# A minibinder against a DUF5619 domain

The binder covers an exposed strand of the target and the helical face beside it, a patch of open backbone and hydrophobic side chains bordered by charged ones. The target is a DUF5619 domain-containing protein from Pseudomonadota. All structures and binding outcomes here are computational estimates, and none has been measured.

Target: MATTEAYEEPAAVACEVCLKEIPKSVAQSLEGPDYVYYFCGDVCYQRWQAAPGMQEIGLTVSGAQLDFESARKLADLAAARLAPEPMLLAWFDKLQGKESPEVHECQHKPGWLAYAESHGGDIRVEINGGEYIFIYASNR

Starting binder: DEEEEDIKEVQKEAQEILKENKGLTLETIEAVLKLFLRVLIRFLKRRFRYSITLDKNGTVSLKN

Co-folded model of the target and the binder:
């Protein structure tokens, strides 16, 4: 009797801080609305908490329907409080299934997010639990 | 963390705005957001993220 060994290899993930690849099964994780952050251990996790890559603001509005234009306006207000001249790098509209920029990358994360991170995105505004996400660079 | 006097004052002002206006219009949401953003900067120096929640009943809260 033969034992079936068809096994999907556990994905290796990169530590958010030190960039070492580690098996997903042993990584410390933090789940976000659109992406899971992985850390190789508590030291890197604590370093990330002390110096996060992005300042995050969430706004949840229930009882009113927002559209993209309204969500963008609210996100711009928040970003303008955090930076003098924020530059919008990327956005994601979950309800319409749209995003900007529309890029394909060979990564585990969405292309718009990877683009924003590589271009200096440091402000993330999430509307209604991630129905709309906007990422800005502070002015520099 | 919800015990801060500044947050209580902002919540009271937010409730007044919601009562004086036509509920959850974009203009009203913007006004409430601006109020919270004015105060949050004093608390956010020590935190990575924060979330403002506003519902149709005019309830406003700050988390994280």
């Amino acid at each position: 009797m033969a034992t079936t060994e068809a096994y999907e290899e556990p994905a290796a993930v990169a530590c958010e801080v030190c960039l070492k690849e580690i098996p997903k099964s042993v990584a410390q994780s933090l789940e976000g609305p659109d992406y899971v952050y992985y850390f190789c251990g508590d030291v890197c996790y604590q370093r990330w908490q002390a110096a996060p890559g992005m300042q995050e603001i969430g706004l949840t509005v229930s009882g009113a329907q927002l559209d993209f234009e309204s969500a963008r306006k609210l996100a711009d207000l928040a970003a303008a409080r955090l930076a003098p001249e924020p530059m919008l790098l990327a956005w994601f509209d979950k309800l319409q299934g749209k995003e900007s920029p529309e890029v394909h990358e060979c990564q585990h994360k969405p292309g718009w997010l990877a683009y924003a991170e590589s271009h200096g995105g440091d402000i993330r505004v999430e509307i209604n639990g991630g129905e709309y996400i906007f990422i800005y660079a502070s002015n520099r | 963390d919800e015990e801060e006097e500044d947050i209580k004052e902002v919540q009271k002002e937010a409730q007044e705005i919601l009562k004086e206006n036509k509920g959850l219009t974009l203009e009203t949401i913007e006004a409430v957001l601006k109020l919270f953003l004015r105060v949050l900067i004093r608390f956010l120096k020590r935190r990575f993220r924060y979330s403002i929640t506003l519902d149709k009943n005019g309830t406003v809260s700050l988390k994280n």

At the start, the binder's strand pairs with target E56, G58, T60 and S62, while its second helix lies against target L74, L77, A78 and R81. Each candidate carries replacements in the binder and is compared with the template, the best design so far.

## Candidate 1

Evaluated L26D+L54Q. Predicted verdict: a large loss. In the template, helix residue L26 rests against target S70 and L74, and strand residue L54 shares backbone hydrogen bonds with target T60 and S62. The candidate cannot be placed reliably. Polar side chains probably suit this hydrophobic end of the site poorly, though either replacement could be responsible.

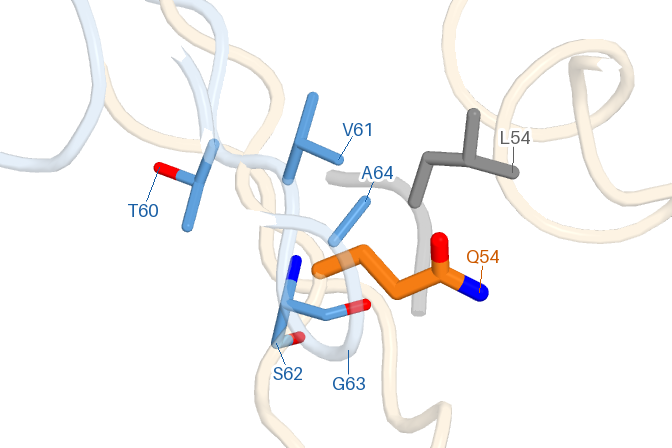
L54Q laid onto the earlier pose by target T60, V61 and S62, with the old side chain gray, the new one orange and target residues blue. Each close-up shows one of several predicted models, with close polar atoms joined by dashes; only those that persist from model to model count as bonds in the text.

## Candidate 2

The R42K+K45R+D55S variant's predicted affinity increases, and it becomes the template. In the binder's loop, R45 reaches target L19, whereas K45 had no lasting contact. Binder position 42 stays off the target, and 55 still only grazes target S62. The longer arginine may help, but its share is not isolated.

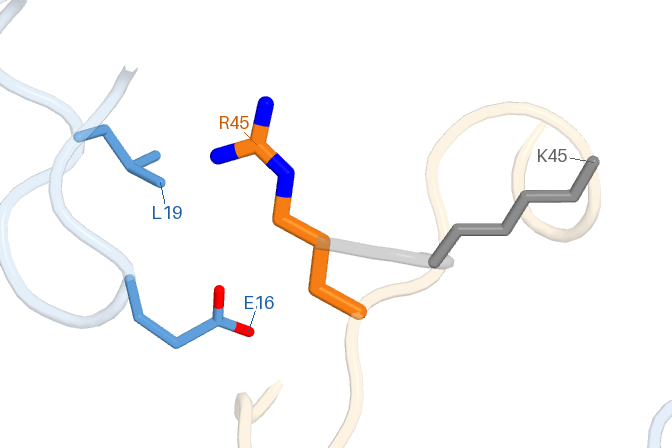
K45R near target E16 and L19, with the old binder laid onto the new pose.

## Candidate 3

According to the prediction, K34D+F48K makes the binder better at holding the target. Helix position 34 trades contact with target L77 for a salt bridge to target R81. Loop residue K48 keeps the backbone hydrogen bond to target Q55, adds backbone pairing with target E56 and touches target W48. Binder R47 also bonds to target Q55, although binder R38 now sits near the like charge of target R81. Charge matching and longer strand pairing plausibly outweigh that repulsion. Both replacements carry forward.

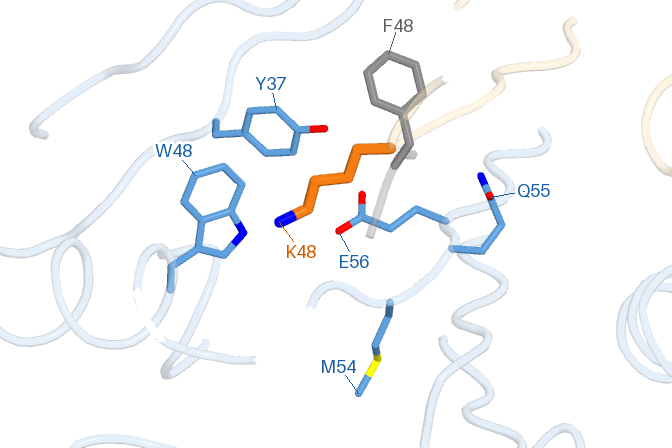
F48K near target W48, Q55 and E56, with the old binder laid onto the new pose.

## Candidate 4

With L26M+R49Y in place, predicted binding falls. M26 keeps the leucine's contacts and adds target K73. On the binder strand, Y49 lies against target E56 and G58 but gives up arginine's salt bridges to target E56 and E126. Losing a polar link to this acidic patch may matter, though the methionine could also contribute.

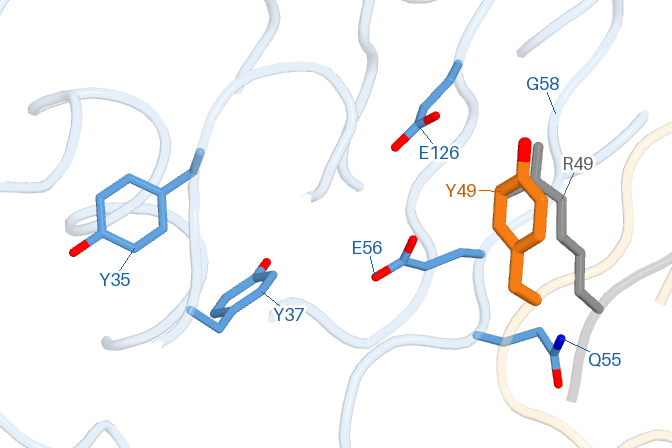
R49Y beside target E56, G58 and E126.

## Candidate 5

Evaluated L24R+L26F+L33F. Predicted verdict: a large loss. The template's leucines cover target V61 and A64 from loop position 24, and target S70, L74 and L77 from the helix. No dependable binding arrangement emerges for the candidate. A new charge and bulky rings may disrupt this close hydrophobic fit.

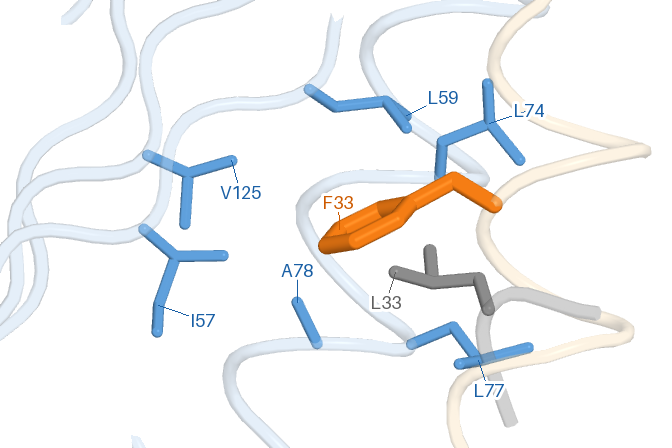
L33F laid onto the earlier pose among target L59, L74, L77 and A78.

## Candidate 6

The L26F+L37H+L40F variant's predicted affinity decreases sharply. On the binder helix, F26 meets target K73 instead of S70 and L74. H37 keeps target R81 but loses L77 and A78, and F40 loses a faint contact with target I57. Binder L24 and L33 also let go of target A64 and L74, respectively. Despite new contacts, including a salt bridge from binder E30 to target R81, the rings appear to unseat the helix.

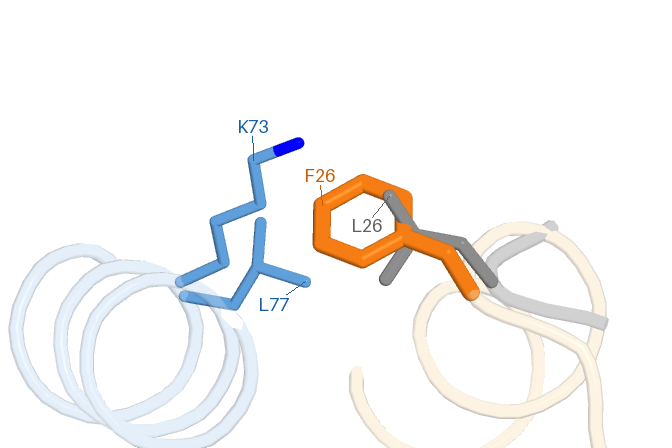
L26F near target K73 and L77, with the old binder laid onto the new pose.

## Candidate 7

According to the prediction, L40I+I41Y+L44R makes the binder much better at holding the target. At the helix's far end, I40 settles against target I57 and Y41 against target L82, both previously only brushed. Loop residue R44 gives up leucine's contact with target L82 and merely skims target Q55. Binder R38 no longer crowds target R81, while binder R45 loses a backbone bond to target Q55. Closer hydrophobic contact and less repulsion are plausible reasons, and the set enters the template.

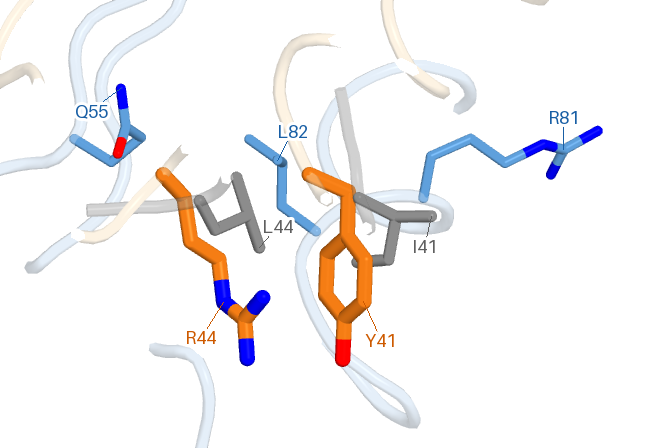
I41Y+L44R near target Q55, R81 and L82.

## Candidate 8

With L24F+T53N+L54I in place, predicted binding stays level. F24 extends from target A64 to V61 and G63. I54 keeps its backbone pairing but turns from target V61 to L59, and N53, like threonine, hardly meets target T60. Binder S55 loses contact with target S62. These exchanges seem to balance, and the template stands.

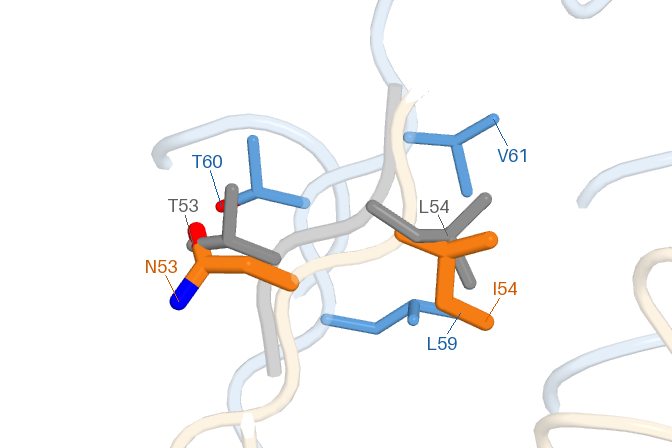
L54I+T53N along target L59, T60 and V61.

## Candidate 9

Evaluated R47V+R49H+S51N+L54I. Predicted verdict: a gain, giving a new template. Loop residue V47 keeps the backbone bond to target Q55, and N51 remains marginal at target G58. H49 hydrogen-bonds to target E56, giving up the salt bridges and contact with target Y35, so those bridges appear dispensable. I54 again moves to target L59, as it did in a neutral candidate. The contacts do not clearly explain the improvement.

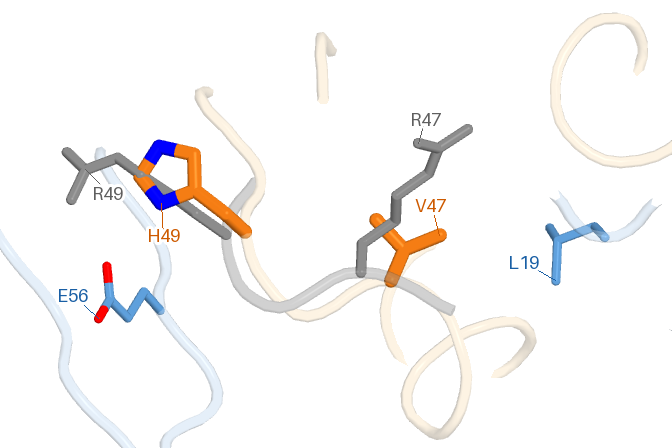
R49H+R47V near target L19 and E56, with the old binder laid onto the new pose.

## Candidate 10

The Y41A+R44Q+V47L+K48N variant's predicted affinity decreases. A41 is too short to do more than brush target R81 and L82, and Q44 makes only glancing contacts. L47 exchanges its backbone bond to target Q55 for contact with target A51 and G53, while N48 preserves the lysine's backbone bonds. Uncovering target L82 is one likely cost.

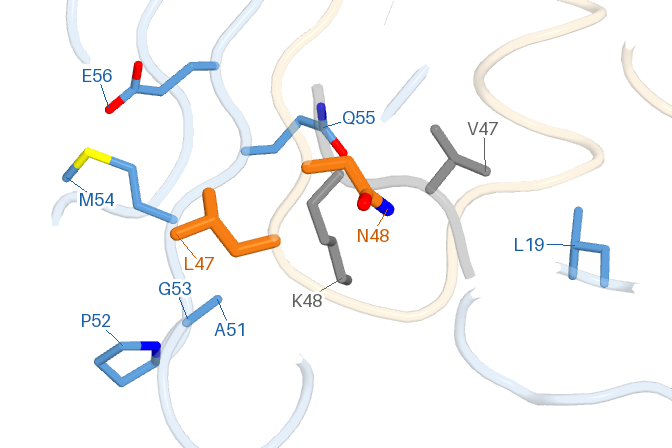
K48N+V47L near target A51, G53, Q55 and E56.

## Candidate 11

According to the prediction, E30L+R44N+R45V makes the binder worse at holding the target. Helix residue L30 adds target L74 to its contact with L77, N44 hydrogen-bonds to target Q55, and position 45 stays unengaged. However, binder Y41 leaves target L82, and binder V47 and K48 lose their backbone bonds to target Q55. The altered loop may give up more than the new contacts supply.

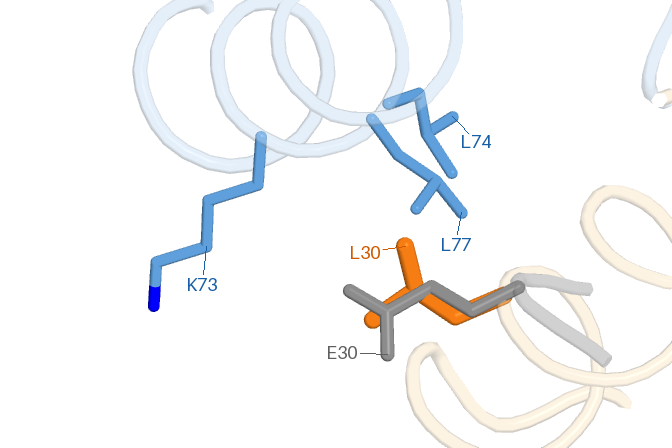
E30L beside target K73, L74 and L77.

## Candidate 12

With R46G+I54Y+S55T in place, predicted binding falls steeply. Y54 retains the strand pairing but contacts target V61 instead of L59. Binder I29 loses target V61, and binder K56 loses target G63. Position 46 remains off the target and 55 peripheral. The large tyrosine may displace its neighbors, and glycine could also loosen the loop.

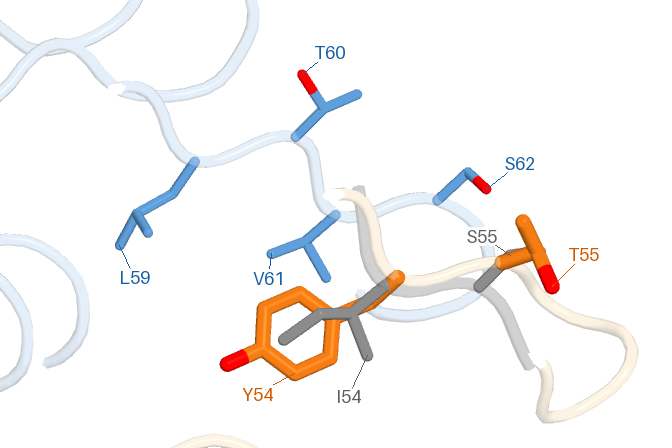
I54Y+S55T along target L59, T60, V61 and S62.

## Candidate 13

Evaluated E3Q+I29L+R46K. Predicted verdict: neutral, leaving the template unchanged. L29 covers target V61 and L74 just as isoleucine does, and binder positions 3 and 46 stay clear of the target. Added contacts from binder L26 to target K73 and binder R45 to target E16 bring no evident benefit. A similarly sized aliphatic residue seems acceptable at 29.

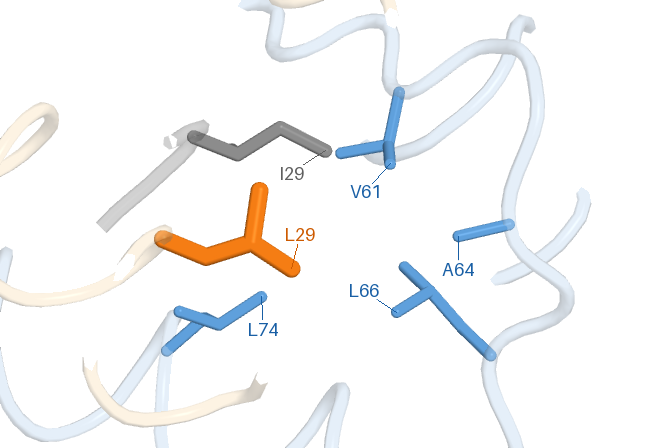
I29L among target V61, A64, L66 and L74.

## Candidate 14

The I29V+V47Y+I52Q+T53R variant's predicted affinity decreases greatly, and its placement is uncertain. In the template, I29 bridges target V61 and L74, and I52 covers target L59 while pairing with target G58 and T60. Binder V47 bonds through its backbone and T53 is peripheral. Shrinking 29 and making 52 polar could weaken the hydrophobic center, but neither is tested alone.

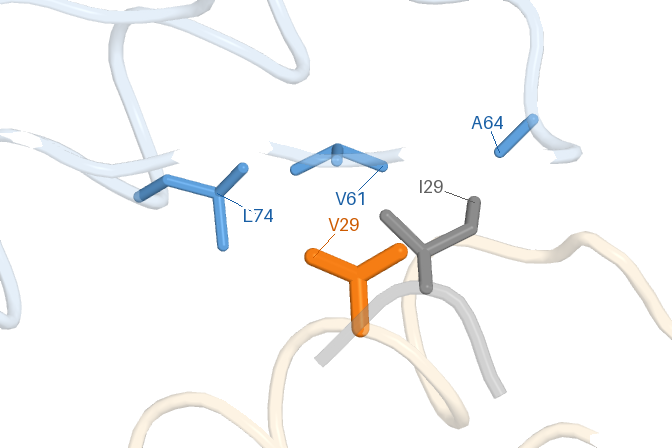
I29V near target V61, A64 and L74.

## Candidate 15

According to the prediction, I17V+Y50W+T53S makes the binder no better or worse at holding the target. W50 preserves backbone pairing with target E56 and G58 and adds contact with target I57. Binder position 17, in the first helix, stays away, and 53 still skims target T60. Either aromatic seems to serve at 50, and the template stands.

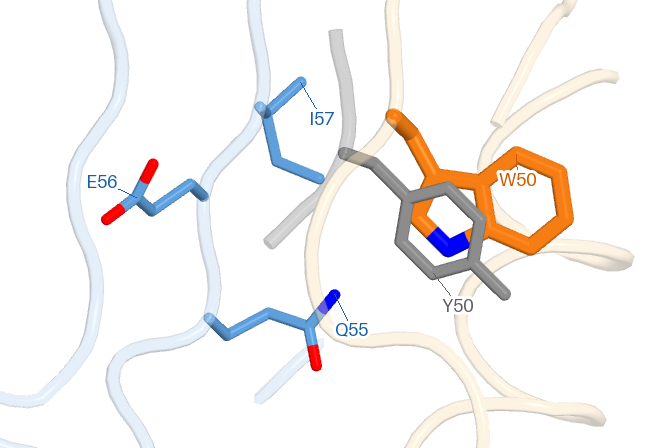
Y50W beside target Q55, E56 and I57.

## Candidate 16

With L26F+L37K+I40M+N51P in place, predicted binding falls heavily, and the binder shifts. F26 adds target K73 and M40 adds target L82, but K37 loses target L77 and A78 and lies against the like-charged target R81. Binder L24, L33 and Y41 lose target A64, L74 and L82, respectively. P51 still hardly touches target G58, though proline can distort a strand. As in candidate 6, changing 26 and 37 together accompanies a poorly seated helix.

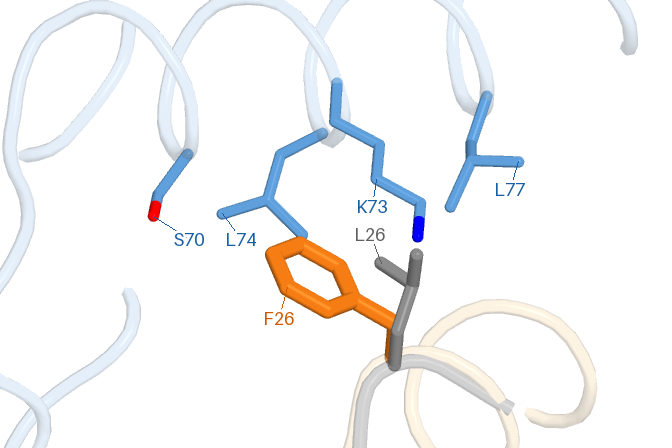
L26F near target S70, K73, L74 and L77, with the old binder laid onto the new pose.

## Candidate 17

Evaluated D1N+L33G+Y50W+I54V. Predicted verdict: a large loss, with no trustworthy placement. Binder D1 has no lasting target contact in the template, and Y50W was tolerated earlier. Suspicion falls on glycine, which removes the side chain covering target L74 and L77 and can destabilize a helix, and on valine, which offers less to target L59.

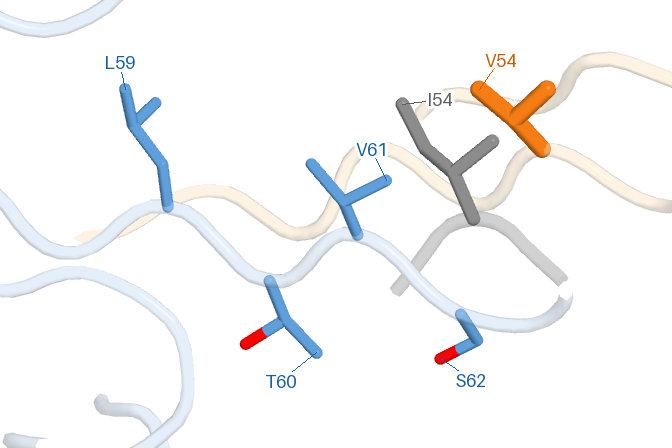
I54V along target L59, T60, V61 and S62.

## What the target wants

The best design is candidate 9, with a confidently modelled interface and much stronger predicted binding than the start. It carries K34D+L40I+I41Y+R42K+L44R+K45R+R47V+F48K+R49H+S51N+L54I+D55S.

Final binder: DEEEEDIKEVQKEAQEILKENKGLTLETIEAVLDLFLRVIYKFRRRVKHYNITISKNGTVSLKN

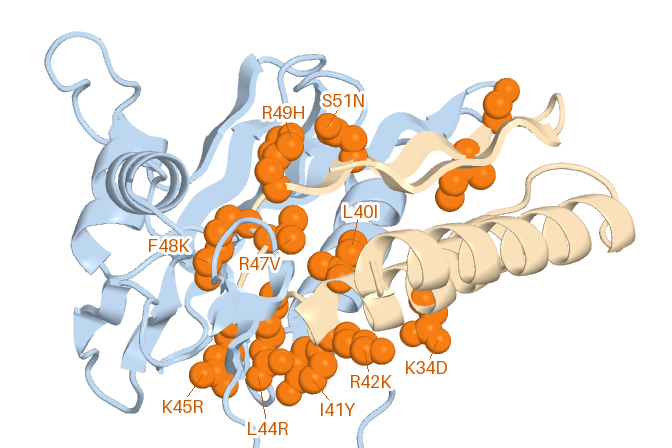
The final complex, with the target pale blue, the binder pale orange and side chains that differ from the start as orange spheres.

The predictions favor a paired strand beside a closely fitted hydrophobic helix, although grouped replacements leave individual contributions uncertain. Binder positions 48, 50, 52, 54 and 56 pair through their backbones with the target strand from E56 to S62. The favored side chains are an aromatic at 50, isoleucine at 52, isoleucine or leucine at 54, and a polar partner for target E56, such as histidine, at 49.

On the helix, they favor leucine at binder 26, 33 and 37 and isoleucine or leucine at 29, covering target V61, L74, L77 and A78. Binder I40 and Y41 extend that cover to target I57 and L82, D34 complements target R81, and a hydrophobic residue at loop position 24 meets target A64.

The predictions argue against rings or charges at binder 26 and 37, a ring or glycine at 33, glutamine at 52 or 54, tyrosine at 54 and alanine at 41. Added contacts tend not to help when existing hydrophobic contacts or backbone bonds are lost in exchange.